Antibody Fv design against a bacterial Ig-like domain

The target was a bacterial Ig-like domain-containing protein from Chloroflexota, possibly a single domain of it.

Target sequence: MTFNLALDFEGIGDESVVRSDTVLLRGRTAPDAIVSVNGVIIPVQADGTFELTLALDPGPNLIEIVASDLDGNSVSSSLAIISIPEDSP

Starting antibody Fv: VH: EVHLQQSGPELVKPGASVKMSCKTSGYTFINDLMHWMKQSHGKSLEWIGGIQLLTGKTTYNQKFKVRATLTVGRSSSTAYMDLRSLTSEDSAVYYCVRDHVFSGEPMDVWGAGTTVTVSS VL: DIVLTQSPGSLTVSLGQRATISCRASESVRILRFSLMHWYQQKPGQSPKLLIYRASNLAFGIPARFNGSGSGTDFALTINPVEADDVATYFCQQDLKLPLTFGGGTKLEIK

The two are predicted to dock like this:
């Protein structure tokens, strides 16, 4: 059990601009942590990795990610992701 | 360090096609895009389209959609653009540009450009 | 399509002076607090180089004498003081709506 609960993201971060109505949220935390994304618990792999394909509304999306361990420690991150999906003129 | 190596200059006849390449060295993030831009001599830039590097999903400027095809060879880390039915108006420098999603800086790495000359 | 109109088309300044280049968008490029307007420098025979992103953020390695301002539809790039190395063409570019579009360019010269 770690005292420094990690929460790291790959290929996406706060204030990212994406050209899609979806984005892949991939990250890593402690192997025994529980992760929620906007209040919904998602699977975490044995190595601490997690991923979730998020549906995005056009424009800004606020994504709240929380990792918690069994001792009640938690870490959180807020990502504002701006979606500009394909739009044929 | 990410670098984009573009293929060499092309001299082609009207009506021909050209396929140019853009090889990435360095790392690729899962949400990054590669854009293709056209710049005619002494003019501004036009966006042709973009391709998501890991999935191959494409988006096109309608102006180019019927003549341009963007692909990616994931094993070779190479993006390609095939431009068909060329006219003298297609004579330009064509750039590939990495659009890095992470950390917010757009279009931070540009290739040196591929010069296409369409002879009359 | 969002049309970006740059002015002036060319501009000549003395070394050490201030240069101001404007870019007007035909419709707002703002989403919440973000204005999706960017500035590039292009020297003859070279690829464009990012100077300013999201209206006012200095790109990596760009000297602080470059400054971006504006929001919504009206934007400016200010170079102060102008140095000899700044002889180039400058472009604004928006990425709020597809197709991505560029301004027509402003050529900066030193007298």
């Amino acid at each position: 059990m770690t005292f420094n609960l990690a929460l790291d993201f790959e290929g996406i971060g706060d204030e990212s601009v994406v050209r899609s109505d979806t984005v892949l949220l991939r990250g890593r935390t402690a192997p025994d942590a529980i992760v929620s994304v906007n209040g919904v618990i998602i699977p975490v792999q044995a190595d601490g990795t997690f991923e979730l394909t998020l549906a995005l509304d056009p424009g800004p999306n606020l994504i709240e990610i929380v990792a918690s361990d069994l001792d009640g420690n938690s870490v959180s991150s807020s990502l504002a992701i701006i979606s500009i999906p394909e739009d044929s003129p | 360090e990410v670098h984009l190596q573009q293929s060499g200059p092309e001299l082609v006849k009207p009506g021909a096609s050209v396929k140019m390449s853009c090889k990435t060295s360095g790392y690729t993030f899962i949400n990054d895009l590669m854009h293709w831009m056209k710049q005619s001599h002494g003019k501004s830039l036009e966006w042709i389209g973009g391709i998501q590097l890991l999935t191959g999903k494409t988006t096109y400027n309608q102006k180019f959609k019927v003549r341009a095809t963007l692909t990616v060879g994931r094993s070779s880390s190479t993006a390609y653009m095939d431009l068909r039915s060329l006219t003298s108006e297609d004579s330009a420098v064509y750039y590939c540009v990495r659009d890095h999603v992470f950390s917010g800086e757009p279009m931070d790495v540009w290739g040196a450009g591929t010069t296409v000359t369409v002879s009359s | 399509d969002i049309v970006l109109t740059q002015s002036p088309g060319s501009l000549t300044v003395s070394l050490g002076q201030r240069a101001t280049i404007s870019c007007r968008a035909s419709e707002s490029v703002r989403i919440l607090r973000f204005s999706l307007m960017h500035w590039y420098q292009q020297k003859p025979g070279q690829s464009p180089k990012l100077l300013i992103y999201r209206a006012s953020n200095l790109a990596f390695g760009i000297p602080a004498r470059f400054n971006g301002s504006g929001s919504g539809t009206d934007f400016a790039l200010t170079i102060n003081p102008v140095e000899a190395d700044d002889v180039a063409t400058y472009f604004c570019q928006q990425d709020l709506k597809l197709p991505l579009t560029f301004g027509g360019g402003t050529k900066l010269e030193i007298k």

The site ran from target E10 to R26, mostly through loop, and also took in P60, A80, I82 and I84 to D87. It mixed charged side chains such as E15, R19 and E86 with hydrophobic ones such as V17, L24 and I82. Below, binder residues are labelled heavy or light, and unlabelled residues belong to the target. Numbering is sequential along each chain and follows no antibody scheme. All structures and binding outcomes here were computed, not measured.

In the starting model, the heavy chain covered G11 to G13, S16, V18, L24 and R26, while the light chain met E15, P60 and I82. Both chains reached R19, which formed a salt bridge with light D95. Each round made its changes to the best design so far, the incumbent, and was judged against it.

1. Entry heavy I30Y/N31S/F102Q — predicted effect: unfavorable for binding. In the incumbent, heavy I30 lay against L24 and R26, heavy N31 hydrogen-bonded to the backbone of G11 and L24, and heavy F102 covered G11 to G13. The variant could not be placed reliably, so its contacts were unknown. A shorter serine may have missed the backbone bonds, and glutamine offered less nonpolar surface, but no single change could be blamed. The starting design stayed.

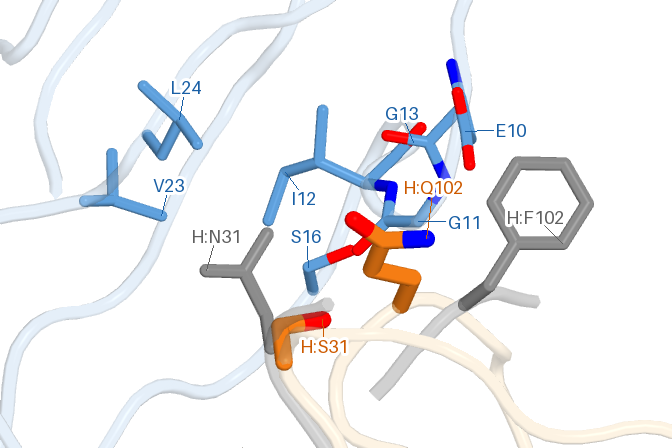
Heavy F102Q and N31S laid onto the earlier pose near target G11 to G13 and L24, with old side chains gray, new ones orange and target residues blue. Here and below, any dashes link polar atoms that lie close in one sampled model; the discussion ignores those that don't recur across predictions.

2. With heavy V101L/F102L, the binder was expected to bind the target less avidly. Heavy V101, in CDR-H3, had rested on V18 while its backbone bonded to S16, and heavy F102 had covered the G11 loop. No dependable pose emerged for the double leucine. Valine branches near the backbone and favors an extended conformation, which may have suited this stretch, although the round did not separate the two changes. The pair was dropped.

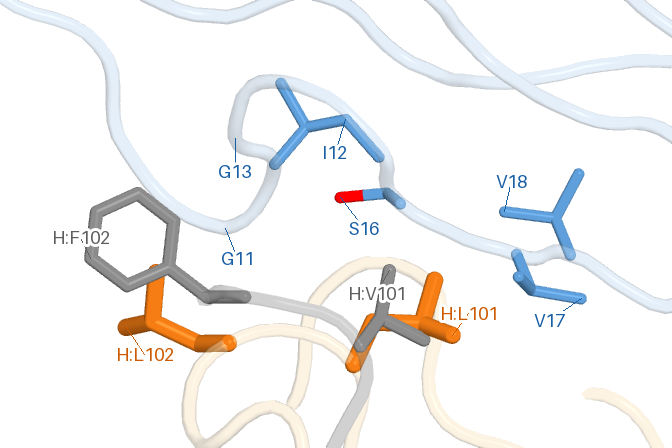
Heavy V101L/F102L beside target G11 to G13 and S16 to V18.

3. In our computational screen, heavy L33E/S103P with light L98Y was predicted to strengthen binding. Light L98, in CDR-L3, had touched only R19, whereas the larger tyrosine also reached P85 and E86. Heavy E33 lay against R19 as the leucine had, now placing a negative charge near the arginine. Heavy 103 made no consistent contact as either serine or proline. Wider packing and charge complementarity were both plausible contributors, and all three changes were carried forward.

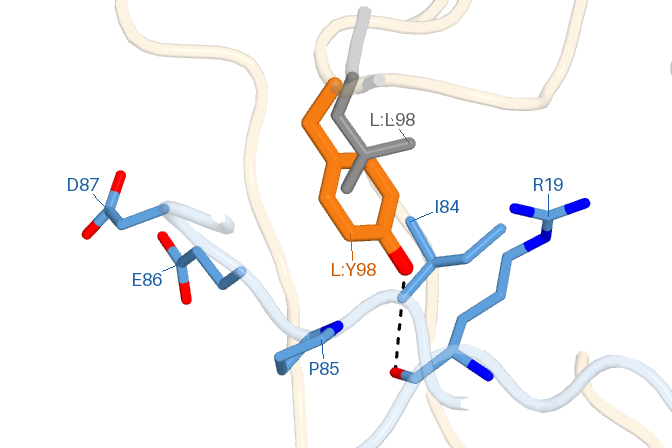
Light L98Y with target R19 and I84 to D87.

4. Looked at light Y98H next. Predicted call: greatly enhanced binding. Histidine gave up the tyrosine's packing on R19, P85 and E86, and instead hydrogen-bonded to R19 and leaned on I84. New hydrogen bonds also joined heavy E33 to the R19 backbone, heavy K57 to T22, and the heavy Y60 backbone to E86. R19 lost its salt bridge with heavy D99 and its packing with light D95. The compact polar ring probably let the surrounding interface settle into a better hydrogen-bond network. This variant became the incumbent.

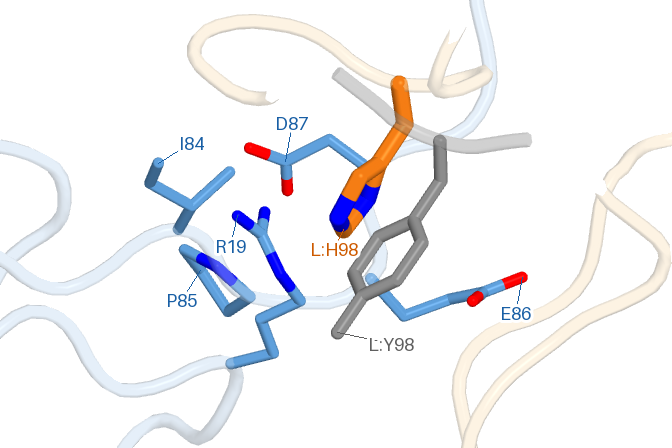
Light Y98H with target R19, I84, P85 and E86.

5. It seemed from the prediction that heavy T59V/F102L, placed in the incumbent, was favorable to binding. Heavy T59, in CDR-H2, had touched E86, and valine added R19, perhaps because a methyl suited the arginine's aliphatic stem better than a hydroxyl did. Heavy L102 held G11 and I12 but let go of G13. Heavy N31 picked up V23, the heavy V101 backbone bond to S16 was back, and light D95 again lay against R19. Both changes were kept. Since leucine was acceptable at heavy 102 here, heavy V101L became the likelier cause of the loss in round 2.

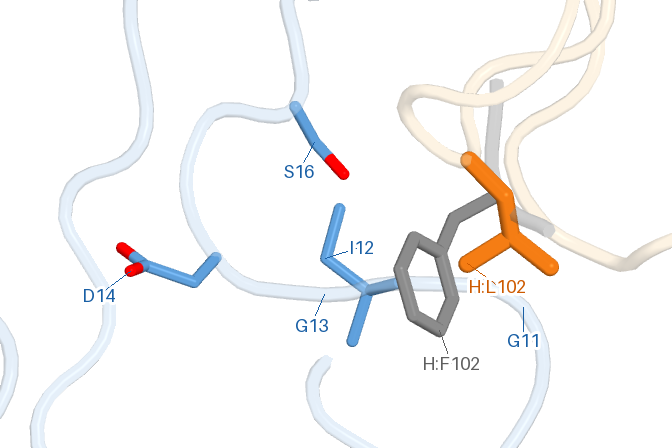
Heavy F102L next to target G11 to D14 and S16.

6. Entry light L36I — predicted effect: strongly unfavorable for binding. Light L36, in CDR-L1, had sat against V17, and with isoleucine there was no trustworthy model of the complex. The two residues are equal in size and similarly hydrophobic, so shape was the likely issue. Moving the branch toward the backbone may have spoiled the fit to V17 or disturbed the binder's own loop. Leucine was retained.

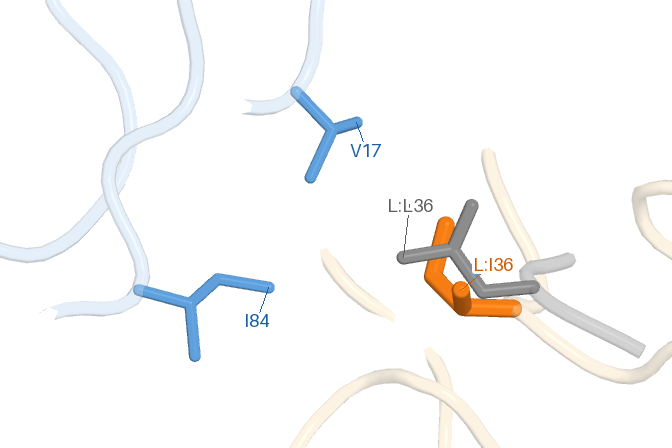
Light L36I near target V17 and I84.

7. With heavy H100S, the binder was predicted to hold the target more avidly. The histidine had made no lasting contact, and serine only grazed G11. The gains lay elsewhere: heavy V101 formed a backbone-to-backbone hydrogen bond with V17, and light R54 formed a salt bridge with E15. A small side chain may have given CDR-H3 room to align with the target's main chain. The change joined the incumbent.

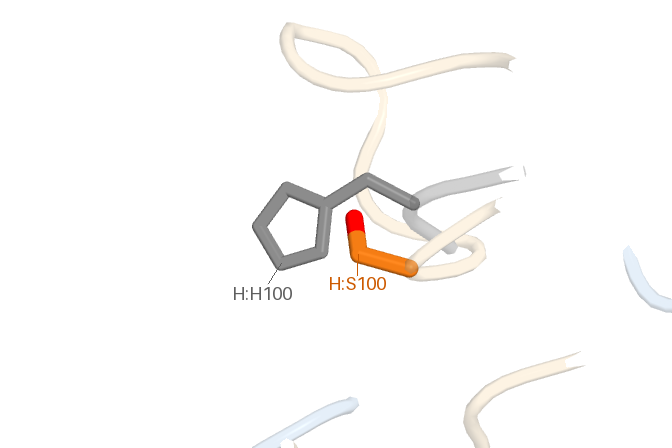
Heavy H100S, with no target residue near enough to be drawn.

8. In our computational screen, heavy F29Y was predicted to leave binding about unchanged. Either ring at this CDR-H1 position rested on G11. Glycine exposes a flat patch of backbone that an aromatic ring can cover, and the added hydroxyl apparently neither helped nor interfered. The incumbent kept its phenylalanine.

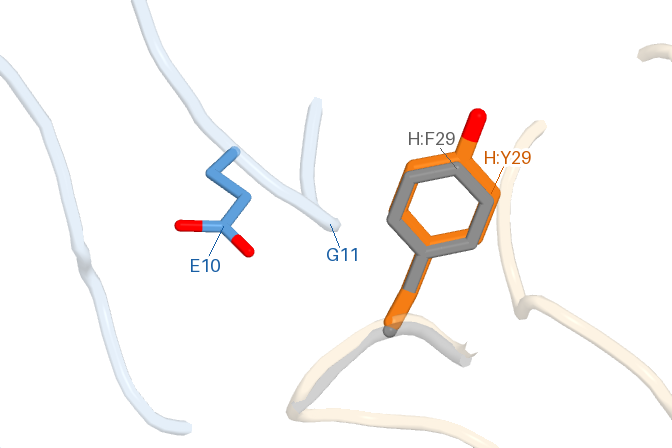
Heavy F29Y beside target E10 and G11.

9. Looked at heavy H35K/S100L with light R54K. Predicted call: sharply reduced binding. Heavy H35 had only brushed R19, and lysine put a like charge beside it. Heavy L100 lost the serine's faint touch on G11, while light K54 kept both the backbone hydrogen bond and the salt bridge to E15. Heavy E33 traded its bond to the R19 backbone for a salt bridge, and heavy Q52 lost its bond to S20, although heavy V101 gained G11 and I12. Repulsion at R19 and bulk at heavy 100 were reasonable suspects, neither tested alone. Nothing was kept.

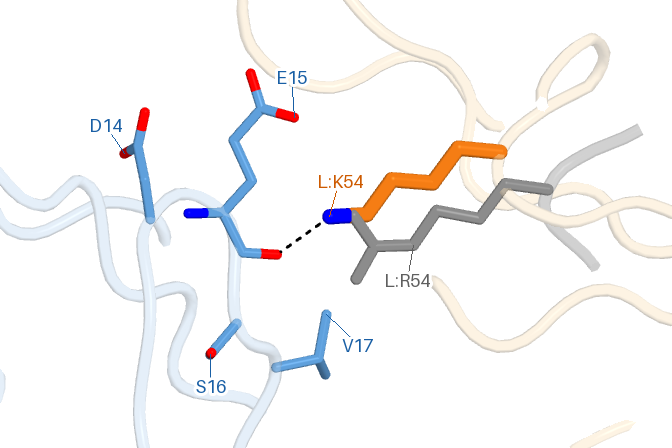
Light R54K with target D14 to V17.

10. Heavy T58R/L102H, placed in the incumbent, seemed unfavorable to predicted binding. Heavy 58 merely skimmed E86 before and after, so the arginine earned no salt bridge. Heavy H102 kept G11 but lost I12, suggesting that a polar ring was a poorer partner for that hydrophobic side chain. The backbone pairing of heavy V101 with V17 also went, as did the bond from heavy Q52 to the T22 backbone. The incumbent stood.

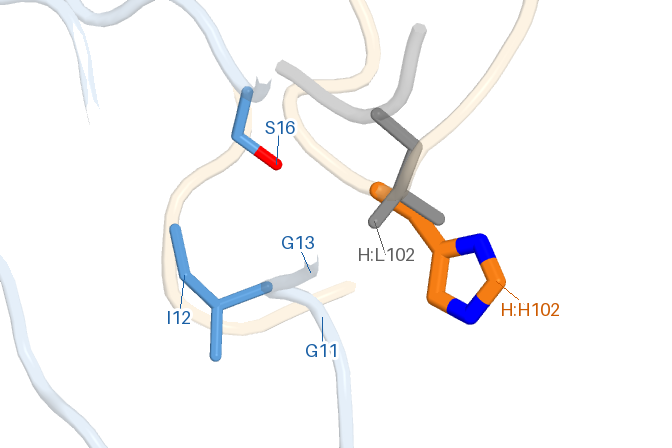
Heavy L102H near target G11 to G13 and S16.

11. Entry heavy T58N with light L32G/L100G — predicted effect: highly unfavorable for binding. Light L32 had covered P60 and I82, whereas glycine scarcely reached P60. Light G100 and heavy N58 lost marginal contacts with R19 and E86, respectively. Heavy E33 lost its bond to the R19 backbone and ended up near the like-charged E86. The glycines removed hydrophobic surface and may also have loosened two light-chain loops. The set was discarded.

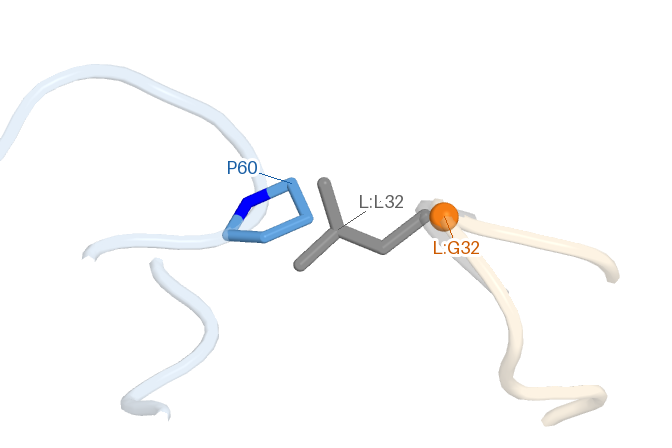
Light L32G near target P60, with the old binder laid onto the new pose.

12. With heavy V59T/S100D and light H98L, the binder was expected to bind less avidly. Two of these changes restored starting residues. Heavy T59 kept E86 but lost the valine's contacts with R19 and P85, and light L98 lay on I84 and E86 without the histidine's hydrogen bond to R19. Heavy D100 grazed G11 as serine had, yet the backbone bond between heavy V101 and V17 disappeared. New contacts, including a salt bridge from heavy E33 to R19, apparently did not compensate. The incumbent remained.

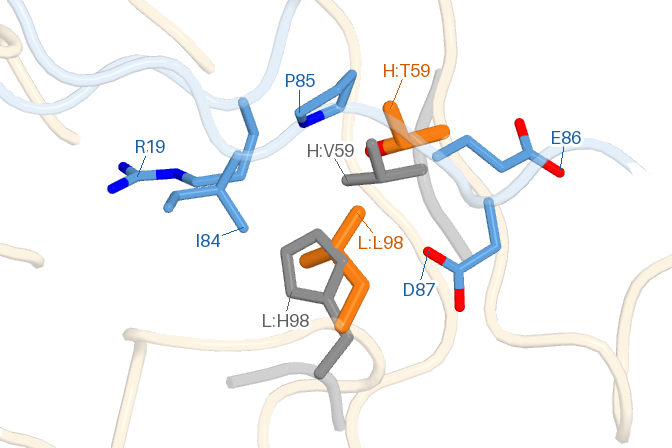
Light H98L and heavy V59T around target R19 and I84 to D87.

13. In our computational screen, heavy F29Y/E33A/S100H was predicted to weaken binding greatly. Heavy Y29 still rested on G11. Alanine at heavy 33 lost both the packing and the backbone hydrogen bond that glutamate had made with R19, and heavy H100 had no stable contact. Heavy Q52 lost its bonds to S20 and T22, though heavy D99 regained a salt bridge with R19. Given rounds 7 and 8, the tyrosine was probably harmless and the histidine costly, with the alanine plausibly adding to the damage. None was adopted.

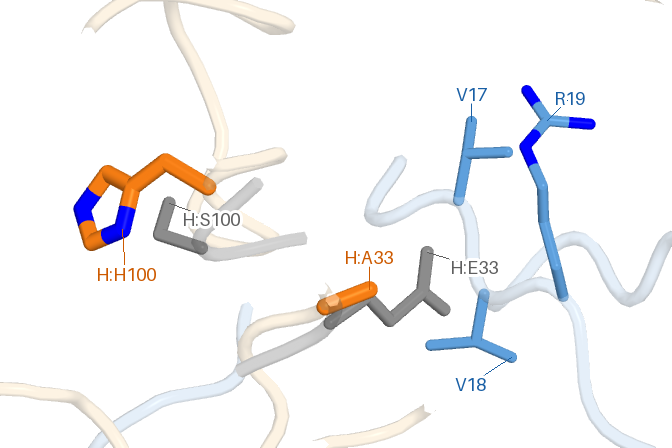
Heavy E33A/S100H with target V17, V18 and R19.

14. Looked at heavy V59D/P103N with light D95E. Predicted call: much reduced binding. Heavy V59 had spanned R19, P85 and E86, but aspartate hardly touched E86, itself an acid. Heavy N103 lost the contact with E15 that proline had by then acquired. Light E95 kept its backbone hydrogen bond to R19 but lost the aspartate's salt bridge and packing, a hint that side-chain length mattered as well as charge. The whole pose shifted, which made individual causes hard to assign. The variant was set aside.

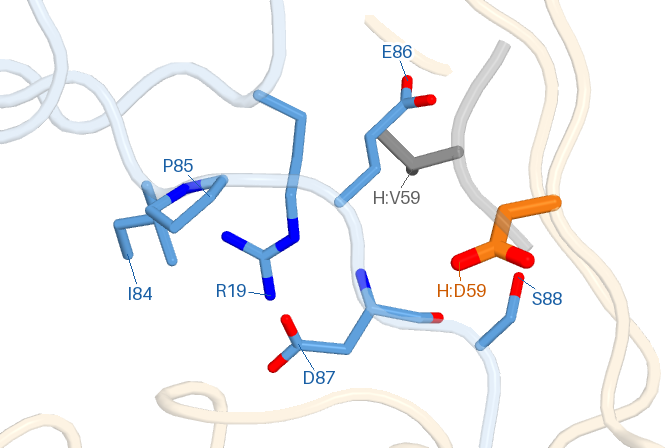
Heavy V59D near target R19 and I84 to S88.

15. It appeared from the computation that heavy L102K with light R54K was very unfavorable to binding. Heavy K102 held G11 but lost I12, as histidine had in round 10. Light K54 kept the hydrogen bond to the E15 backbone but lost the salt bridge. Lysine had preserved that bridge in round 9, so its loss probably depended on context. Further off, heavy Q52 lost its bonds to S20 and T22, and heavy L54 came away from L24. Neither change was kept.

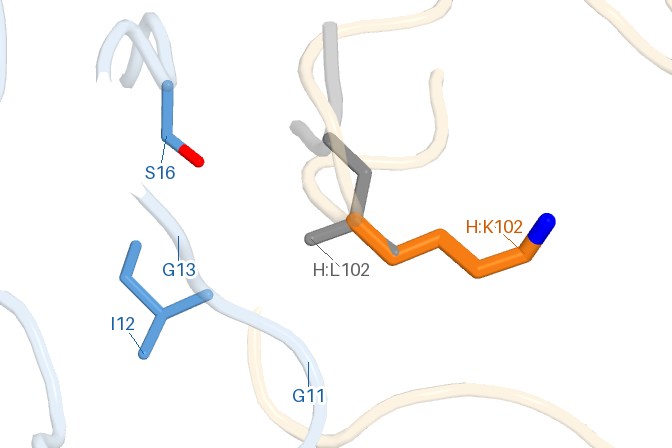
Heavy L102K beside target G11 to G13 and S16.

16. Entry heavy F29R with light F34N/L36Y — predicted effect: severely unfavorable for binding. Three nonpolar contacts were altered together: heavy F29 on G11, light F34 on E15 and I82, and light L36 on V17. The variant gave no reliable pose from which to read new contacts. Round 6 made a bulky tyrosine at light 36 suspect, but replacing either phenylalanine could also have hurt. The incumbent was unchanged.

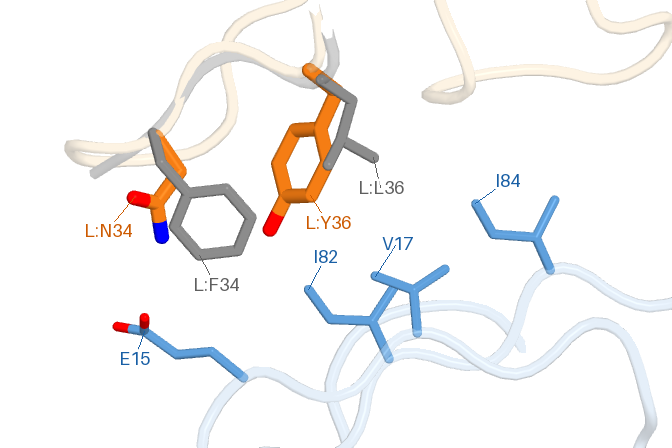
Light F34N/L36Y laid onto the earlier pose near target E15, V17, I82 and I84.

The best design overall came from round 7 and was predicted to bind far better than the start. It carried heavy L33E/T59V/H100S/F102L/S103P and light L98H, and its interface was modelled with confidence.

Final design: VH: EVHLQQSGPELVKPGASVKMSCKTSGYTFINDEMHWMKQSHGKSLEWIGGIQLLTGKTVYNQKFKVRATLTVGRSSSTAYMDLRSLTSEDSAVYYCVRDSVLPGEPMDVWGAGTTVTVSS VL: DIVLTQSPGSLTVSLGQRATISCRASESVRILRFSLMHWYQQKPGQSPKLLIYRASNLAFGIPARFNGSGSGTDFALTINPVEADDVATYFCQQDLKHPLTFGGGTKLEIK

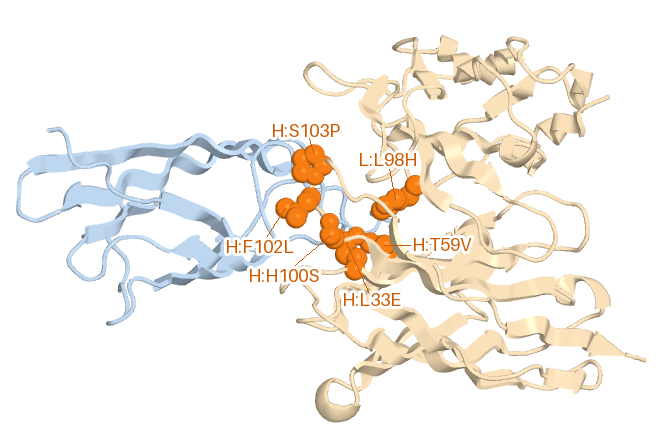
The whole final complex, with the target pale blue, the binder pale orange and side chains that differ from the start as orange spheres.

The predictions favored a binder that surrounded target R19 with acidic and hydrogen-bonding partners. Light D95 supplied the salt bridge, heavy E33 bonded to the backbone, and light H98 added a hydrogen bond while resting on I84. That histidine was the best-supported choice, having given a large gain over tyrosine on its own. A small nonpolar valine at heavy 59 completed the cluster across R19, P85 and E86. Nearby, heavy Q52 bonded to S20 and T22, and heavy K57 and K65 paired with target D21 and E86, though these three binder positions were never varied.

Along the G11 to V18 loop, the models favored a small, neutral serine at heavy 100, valine at heavy 101 for backbone pairing, and a hydrophobic residue at heavy 102 to cover I12. Either phenylalanine or tyrosine served at heavy 29, beside the packing of heavy I30 and the backbone contacts of heavy N31. The best design also kept light L36 on V17, light R54 on E15, and hydrophobic light I31, L32 and F34 around target I82.

The predictions argued against reshaping light L36, even to isoleucine, and against bulk at heavy 100. On the weaker evidence of combined changes, they also disfavored a positive charge beside R19, an acid at heavy 59, a longer acid at light 95, polar or charged residues at heavy 102, and glycine in place of the light-chain leucines at 32 and 100.